Edits to a minibinder for a cyanobacterial acyltransferase

A tryptophan on one of the target's helices stood out in the site, among leucines and phenylalanines and near loops bearing arginines. The target was 1-acyl-sn-glycerol-3-phosphate acyltransferase from Cyanophyceae, and the binder was a 76-residue minibinder. All structures and effects on binding were computed with a model, and none was measured.

Target sequence: MTHSPLAIDPSVIGPSRVSPWLIKLIYPLGTKFLHWYFGSINIHGQENLPRSGPVILAPTHRSRWDAILLSLAAGRGVTGRDLRFMVAVTEVQGLQGWFIRHLGGFPVDVKRPEISSLSYSVQLLQAGEMLVIFPEGGIFRDQQMVHPLKRGIGRIAMEVCKQDPSNPVQVIPVTIAYGDPYPHKGTTVEINFGRGIAAKDYDPSTIKASSQKLTHCLAQRMQSLYSPEEGHLCRAIAASGI

Starting binder sequence: NDDKDESLQKLKDALREFGEYLGMFQLALILQTAISLERGPDSFEELFKKFFAIFDSDVAQFFSRFEEELKNYLNN

Co-folded model of the target and the binder:
């Protein structure tokens, strides 16, 4: 399988590497600010985050804070891994663009998103990276309903398995909920990581059907995490293997 | 009246979204200052010029949206 002719060079798009001494200053400073700014940050299910190997984090998208809070909850301080965010090219402007560039985001060509984003995302996962894709395709201010998922996340996962059937890539359902739809100082935050969906359990020879099945499973698990009681029950069921 | 209530809620939501932006701007300013220490101190003027340019552009967009929502509210 060859690269897309228009594949994006990570060194051109991704954030500059920061020196080790500056990381020692920035990480505590950002963490302190977040805990000062939000009333509480409650994180559950971090045991579901693989410490190595390819991962797709699939969070709900409820605020422009989501990427920053995911970096706190799943990034270097927790897993020893940096997150690689897949974002639309139109989102690299202004303040949000500044955060995306410095959190490891990479833009997707909206004219031909399937070709360029598929190829680069598969490449990152083959390299064992932790990729973040917001599968709802936008920010939704209602906290209780998972919106219809875009098909790209299942396509990426299944393409990885088509090229390497033994690849251990997992899709991790994630929910982020705020006590206020427009977070401000004192807002509470709830982040839940669900049990991973192993893409290798799906048949890569039927990409379209398998992508749809995986995406459906993902949507159901994300919805279960949003309900505090259903989320708890869903995590218990996932641990038992049902 | 229901149309006016919906329009008023949209105005409130626009202001609350701006509040969300201000919180993130605070964090970005703190982090950019720390990042700038590695490259040697940027001039104070260059730091503020960069972030004021971002701020001015984002604020203009919020202001334009607020004016449109206010117009909608007054026309109901």
């Amino acid at each position: 399988m060859t690269h897309s002719p228009l594949a994006i060079d990570p060194s051109v798009i991704g954030p500059s590497r920061v020196s080790p001494w500056l990381i020692k200053l920035i990480y505590p400073l950002g963490t302190k600010f977040l805990h000062w700014y939000f009333g509480s940050i409650n994180i559950h299910g971090q045991e579901n985050l693989p410490r190595s190997g390819p991962v797709i984090l699939a969070p709900t998208h409820r605020s422009r804070w989501d990427a920053i809070l995911l970096s706190l909850a799943a990034g270097r301080g927790v897993t020893g891994r940096d997150l690689r965010f897949m974002v639309a090219v139109t989102e690299v402007q202004g303040l949000q663009g500044w955060f995306i560039r410095h959190l490891g985001g990479f833009p997707v060509d909206v004219k031909r998103p399937e070709i360029s984003s598929l190829s680069y995302s598969v490449q990152l996962l083959q390299a064992g990276e932790m990729l973040v894709i917001f599968p709802e395709g936008g920010i939704f201010r209602d906290q209780q309903m998972v919106h219809p998922l875009k098909r790209g996340i299942g396509r990426i996962a299944m393409e990885v398995c088509k090229q390497d059937p033994s690849n251990p890539v997992q899709v991790i359902p994630v929910t982020i909920a705020y006590g206020d739809p427009y977070p401000h100082k004192g807002t509470t935050v709830e982040i839940n990581f669900g049990r991973g969906i192993a893409a290798k359990d799906y048949d890569p020879s039927t990409i379209k059907a398998s992508s749809q099945k995986l995406t459906h499973c993902l949507a159901q698990r994300m919805q279960s995490l949003y309900s505090p009681e259903e989320g708890h029950l869903c995590r218990a069921i996932a641990a038992s293997g049902i | 009246n229901d149309d006016k209530d919906e329009s008023l809620q949209k105005l409130k939501d626009a202001l609350r979204e701006f509040g969300e932006y201000l919180g993130m701007f605070q964090l970005a300013l703190i982090l950019q200052t720390a990042i700038s220490l590695e490259r040697g101190p940027d001039s104070f003027e260059e730091l503020f010029k960069k972030f004021f340019a971002i701020f001015d552009s984002d604020v203009a967009q919020f202001f334009s949206r607020f004016e449109e929502e206010l117009k909608n509210y007054l026309n109901n």

In the starting model, the binder's first helix made most of the interface. Its E17 and E20 paired with target arginines, while M24, L27, A28 and L31 lay against a hydrophobic surface that included target W65, W98 and F99. The second helix met target G94, L95 and W98. Each step edited the binder and was compared with the parent, the best design up to that point.

Step 1 changed I to F at position 35, a first-helix residue that grazed target L22, I26, W98 and H102. The edit was predicted to destabilize the complex severely and was dropped. No reliable pose emerged, but a rigid aromatic ring may have been too bulky for the space between those side chains.

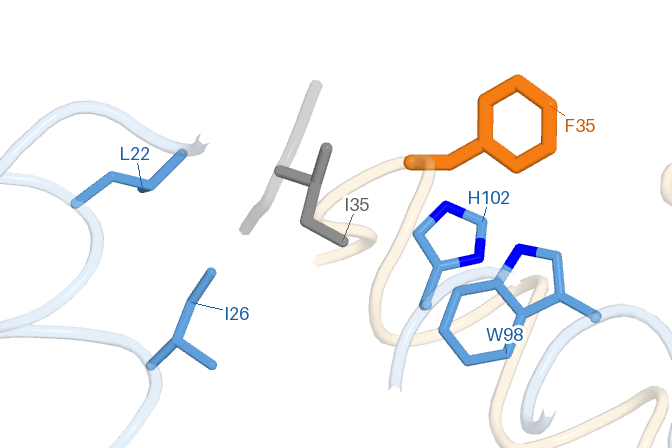
I to F at position 35, overlaid on the parent's pose, with the old side chain gray, the new one orange, and target L22, I26, W98 and H102 blue. Only one of the repeated predictions is pictured each time, with dashes for its possible hydrogen bonds; some don't hold up in repeat predictions, and the text doesn't count them.

Step 2 changed E to Y at position 38, further along the same helix, where the glutamate brushed target W21. Strong destabilization was predicted, and the parent stayed. The variant could not be placed with confidence, and so faint an original contact did not explain the size of the loss.

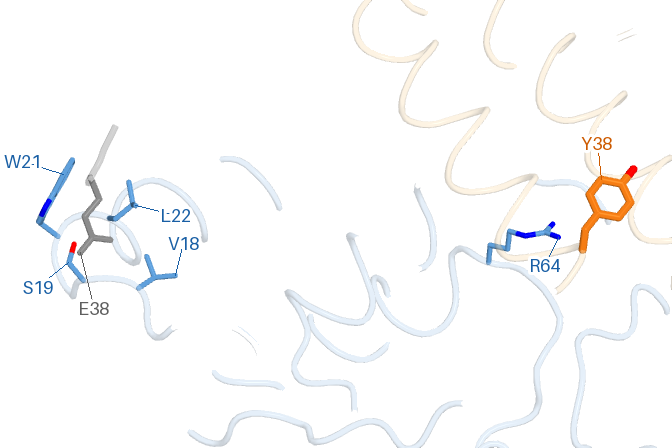
E to Y at position 38, overlaid on the parent's pose near target S19, W21 and L22.

Step 3 combined R to Y at position 16 with L to I at position 27. R16 had formed a salt bridge with target D180 and leaned on Y182, while L27 sat among target F33, W65, I68 and F99. The pair was predicted to leave the complex far less stable and was set aside. The pose was uncertain, and either the lost charge or a poorer fit of the beta-branched isoleucine could have been responsible.

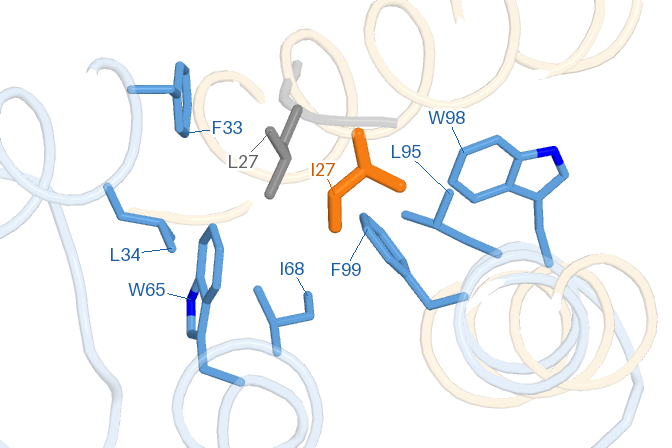
L to I at position 27, overlaid on the parent's pose among target F33, W65, I68 and F99.

Step 4 changed A to G at position 28, where the first helix pressed a methyl group against target W98 and F99. This edit was predicted to stabilize the complex, and the variant became the parent. G28 only skimmed the two rings, while binder I35 settled against target W98 and binder I30 lost contact with target L29. Glycine usually costs helix stability, but here removing the methyl may have let the helix seat better against the aromatic surface.

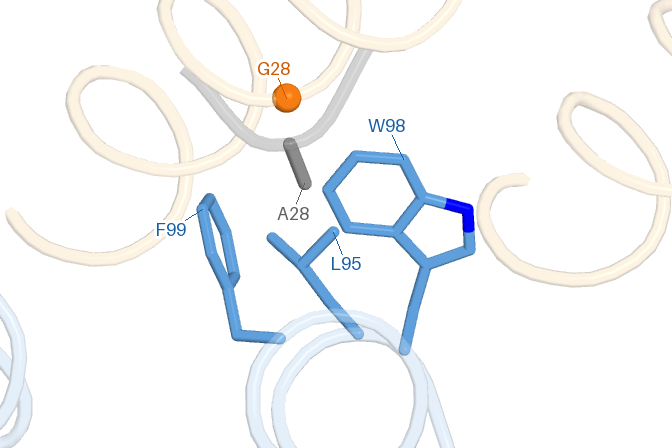
A to G at position 28, beside target L95, W98 and F99.

Step 5 paired R to Y at position 16 with F to D at position 25. The arginine had engaged target D180 and Y182, and the phenylalanine had rested on target L95. Together the edits were predicted to destabilize the complex greatly, so neither was kept. No dependable pose resulted. A carboxylate beside a leucine was a plausible cost, though inseparable from the loss of the salt bridge.

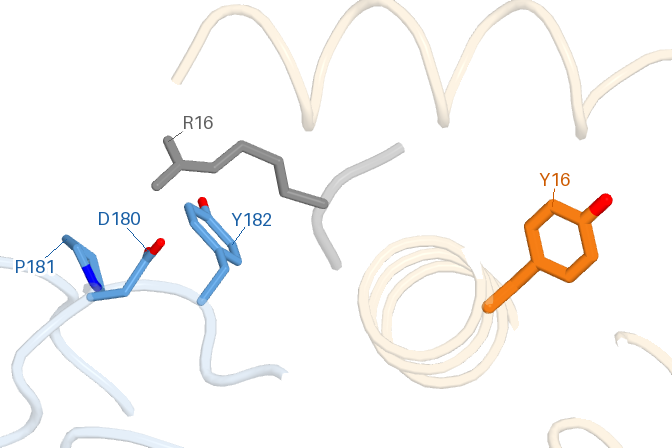
R to Y at position 16, overlaid on the parent's pose by target D180, P181 and Y182.

Step 6 changed Y to R at position 21 and M to E at position 24. Y21 had touched target L95, and M24 had reached target R64, W65 and F99. The predicted complex was much less stable, and the parent was retained. The binder's placement was unresolved. Both edits put charge against largely nonpolar surface, which probably could not repay the cost of shedding water.

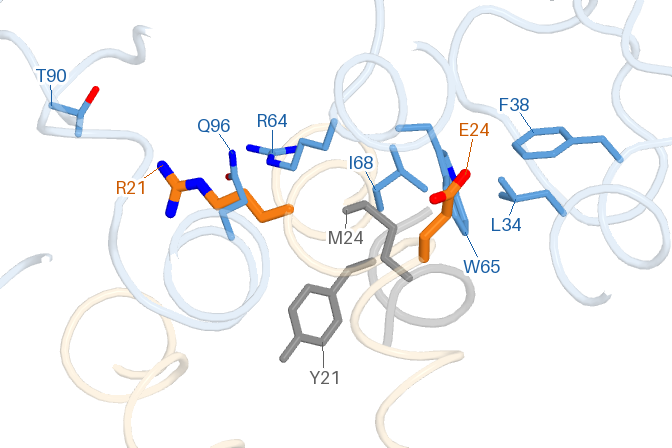
Y to R at position 21 and M to E at position 24, overlaid on the parent's pose near target R64, W65 and I68.

Step 7 joined M to L at position 24 with Q to E at position 32. The methionine had lain against target R64, W65 and F99, and the glutamine had both touched and hydrogen-bonded to target W98. A large destabilization was predicted, and both edits were discarded. Without a trustworthy pose, the cause could have been leucine's shape, a new charge beside the tryptophan, or both.

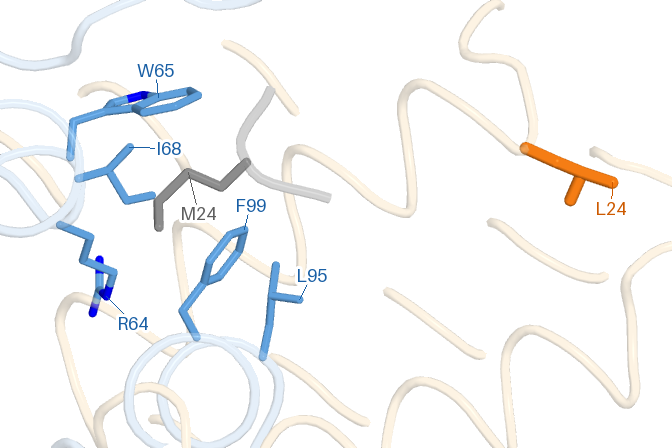
M to L at position 24, overlaid on the parent's pose among target R64, W65 and F99.

Step 8 changed E to W at position 17 and I to L at position 35. E17 had made a salt bridge with target R64 and touched Y182, while I35 rested on target L22 and W98. The combination was predicted to destabilize the complex sharply and went no further. It gave no reliable structure. Losing the ion pair and reshaping the hydrophobic contact may each have contributed.

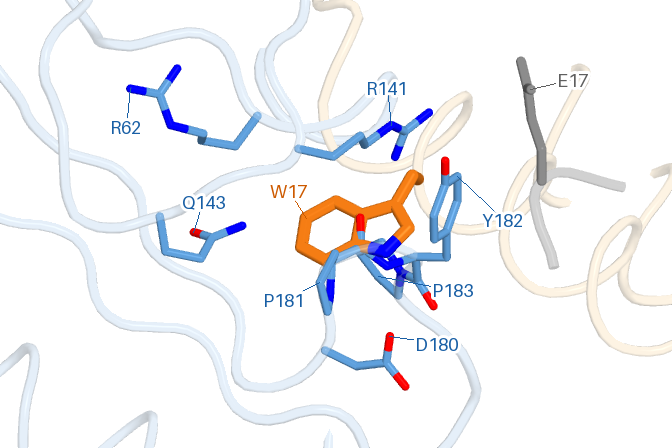
E to W at position 17, overlaid on the parent's pose near target R141, Y182 and P183.

Step 9 changed G to I at position 23, where the first helix passed lightly over target F33, Y37 and W65. The complex was predicted to be far less stable, and the glycine stayed. No firm pose was obtained, but the aromatic rings probably left too little room for a branched side chain.

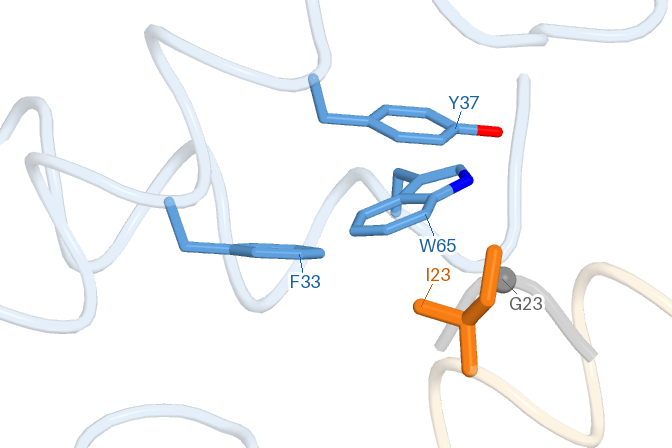
G to I at position 23, facing target F33, Y37 and W65.

Step 10 changed E to D at position 20. In the target's loops, this glutamate had hydrogen-bonded to S63, paired with R141 and touched P183, and it also met target W65. The edit was predicted to destabilize the complex heavily and was rejected. New contacts could not be assigned. Aspartate kept the charge but was one methylene shorter, so reach likely mattered, perhaps along with its weaker tendency to form helices.

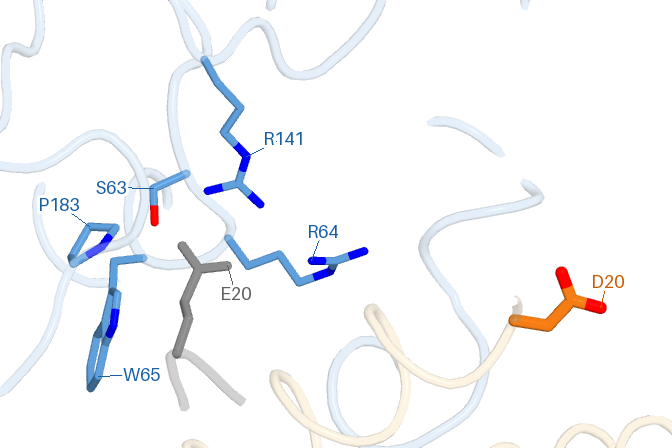
E to D at position 20, overlaid on the parent's pose by target S63, R64 and R141.

Step 11 combined I to Y at position 30 with D to G at position 58. I30 had contacted target F33, and D58, on the second helix, had hydrogen-bonded to the backbone of target L95. Severe destabilization was predicted, leaving the parent unchanged. The pose was in doubt. Tyrosine may have crowded the interface, while glycine removed the hydrogen-bonding side chain and may have loosened its helix.

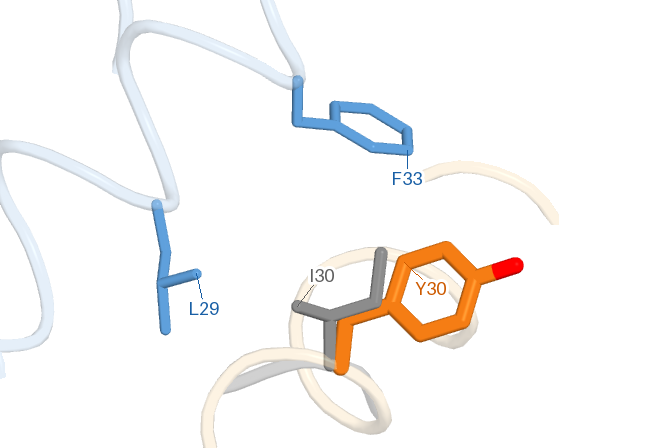
I to Y at position 30, overlaid on the parent's pose beside target L29 and F33.

Step 12 changed M to L at position 24 and Q to P at position 26. M24 had met target R64, W65 and F99, and Q26 had lain along target F33 and W36. These edits were predicted to destabilize the complex strongly and were not carried forward. No credible pose was found. A proline within the main binding helix could well have distorted it, although the leucine was never tested alone.

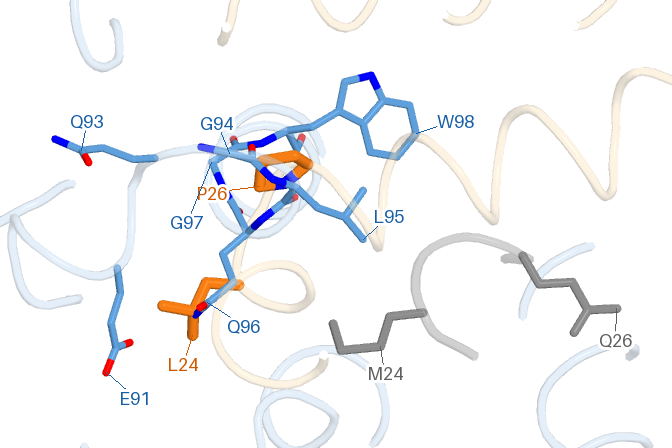
M to L at position 24 and Q to P at position 26, overlaid on the parent's pose, with target G94, L95 and W98.

Step 13 paired M to V at position 24 with F to M at position 48. M24 had sat against target R64, W65 and F99, whereas F48, on the second helix, had no lasting contact with the target. The pair was predicted to stabilize the complex, and both edits joined G28 in the new parent. V24 kept the methionine's partners and added target L95, while M48 remained off the interface. Binder E20 gained packing against target R64 and a hydrogen bond to its backbone, though binder R65 also came near that like-charged residue. The compact valine may have allowed a closer fit, or M48 may have adjusted the packing between the binder's helices; neither effect was isolated.

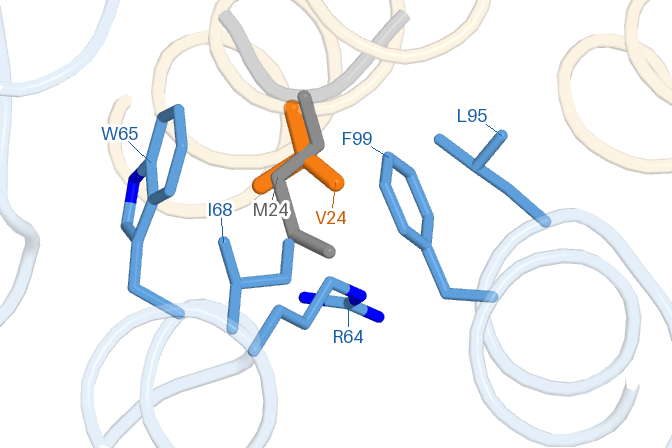
M to V at position 24, among target R64, W65, L95 and F99.

Step 14 changed D to K at position 3, near the start of the first helix and without a persistent target contact. The edit was predicted to leave the stability of the complex about the same, and the parent was kept. The lysine also found no steady partner, which probably explained why reversing the charge mattered so little.

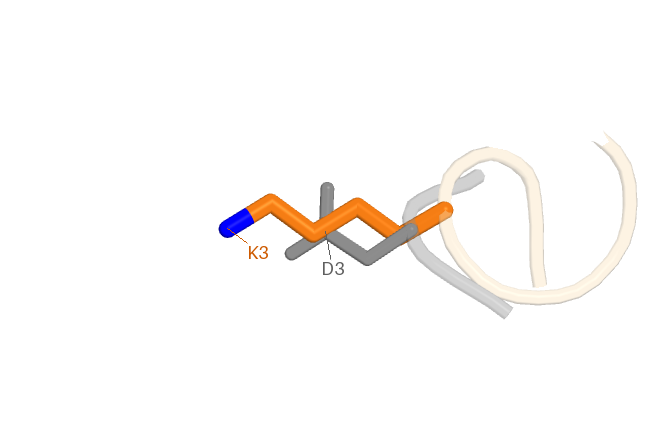
D to K at position 3, with no target residue near enough to be drawn.

Step 15 changed I to L at position 35, this time alone. The isoleucine was by now nestled against target L22, I26 and W98. A large loss of complex stability was predicted, and I35 was retained. The variant had no well-defined pose. Leucine matched isoleucine in size, so this result and the earlier phenylalanine suggested that the site was sensitive to side-chain shape.

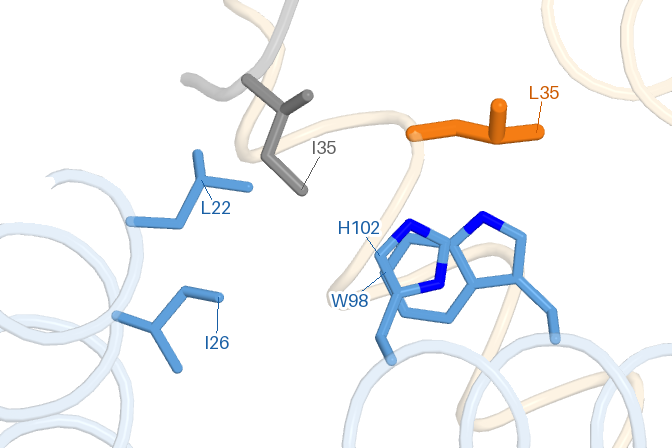
I to L at position 35, overlaid on the parent's pose among target L22, I26, W98 and H102.

Step 16 changed F to V at position 51, where the second helix laid an aromatic ring against target L95 and W98. The edit was predicted to destabilize the complex greatly and was dropped. Its contacts could not be modelled reliably, but valine was probably too short to cover the same surface.

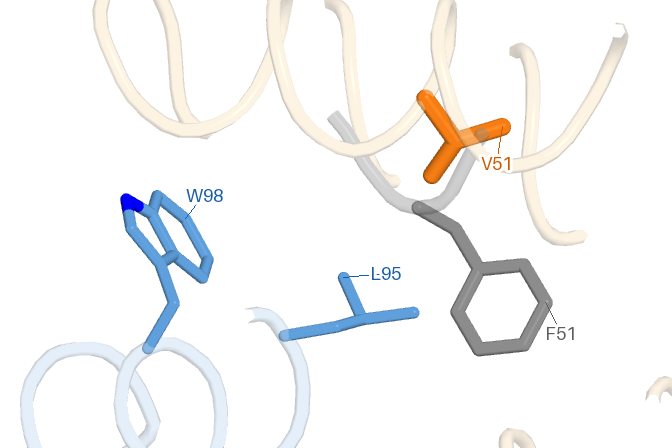
F to V at position 51, next to target L95 and W98.

The best design overall came from step 13 and carried A to G at position 28, M to V at position 24 and F to M at position 48. Its interface was modelled with confidence, and its complex was predicted to be far more stable than the starting one.

Final binder sequence: NDDKDESLQKLKDALREFGEYLGVFQLGLILQTAISLERGPDSFEELMKKFFAIFDSDVAQFFSRFEEELKNYLNN

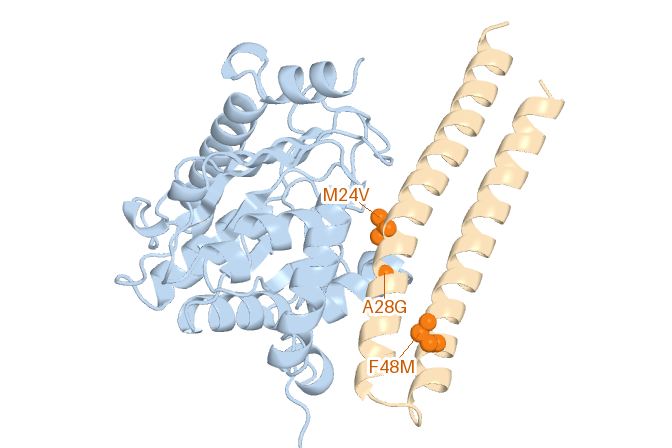
The final complex, with the target pale blue, the binder pale orange and the side chains that differ from the start as orange spheres.

For this target, the predictions favored a close-fitting hydrophobic helix face, with binder L27 among target F33, W65, I68 and F99, and binder L31 and I35 against target I26 and W98. They preferred glycine at positions 23 and 28, opposite aromatic rings, isoleucine at 35, and a large ring at 51 to cover target L95 and W98. Valine at 24 was favored in company with methionine at 48. At the polar end, they favored the full length of glutamate at 20, reaching target S63, R64 and R141. The best model also kept binder E17 paired with target R64, and hydrogen bonds from binder Q32 and D58 to target W98 and the L95 backbone, though none of these was tested alone.

The predictions argued against adding bulk at 23, shortening 20 or 51, reshaping 35 or placing tyrosine at 38. Less directly, since the evidence came from paired edits, they disfavored new charges on the hydrophobic face and proline within the binding helix.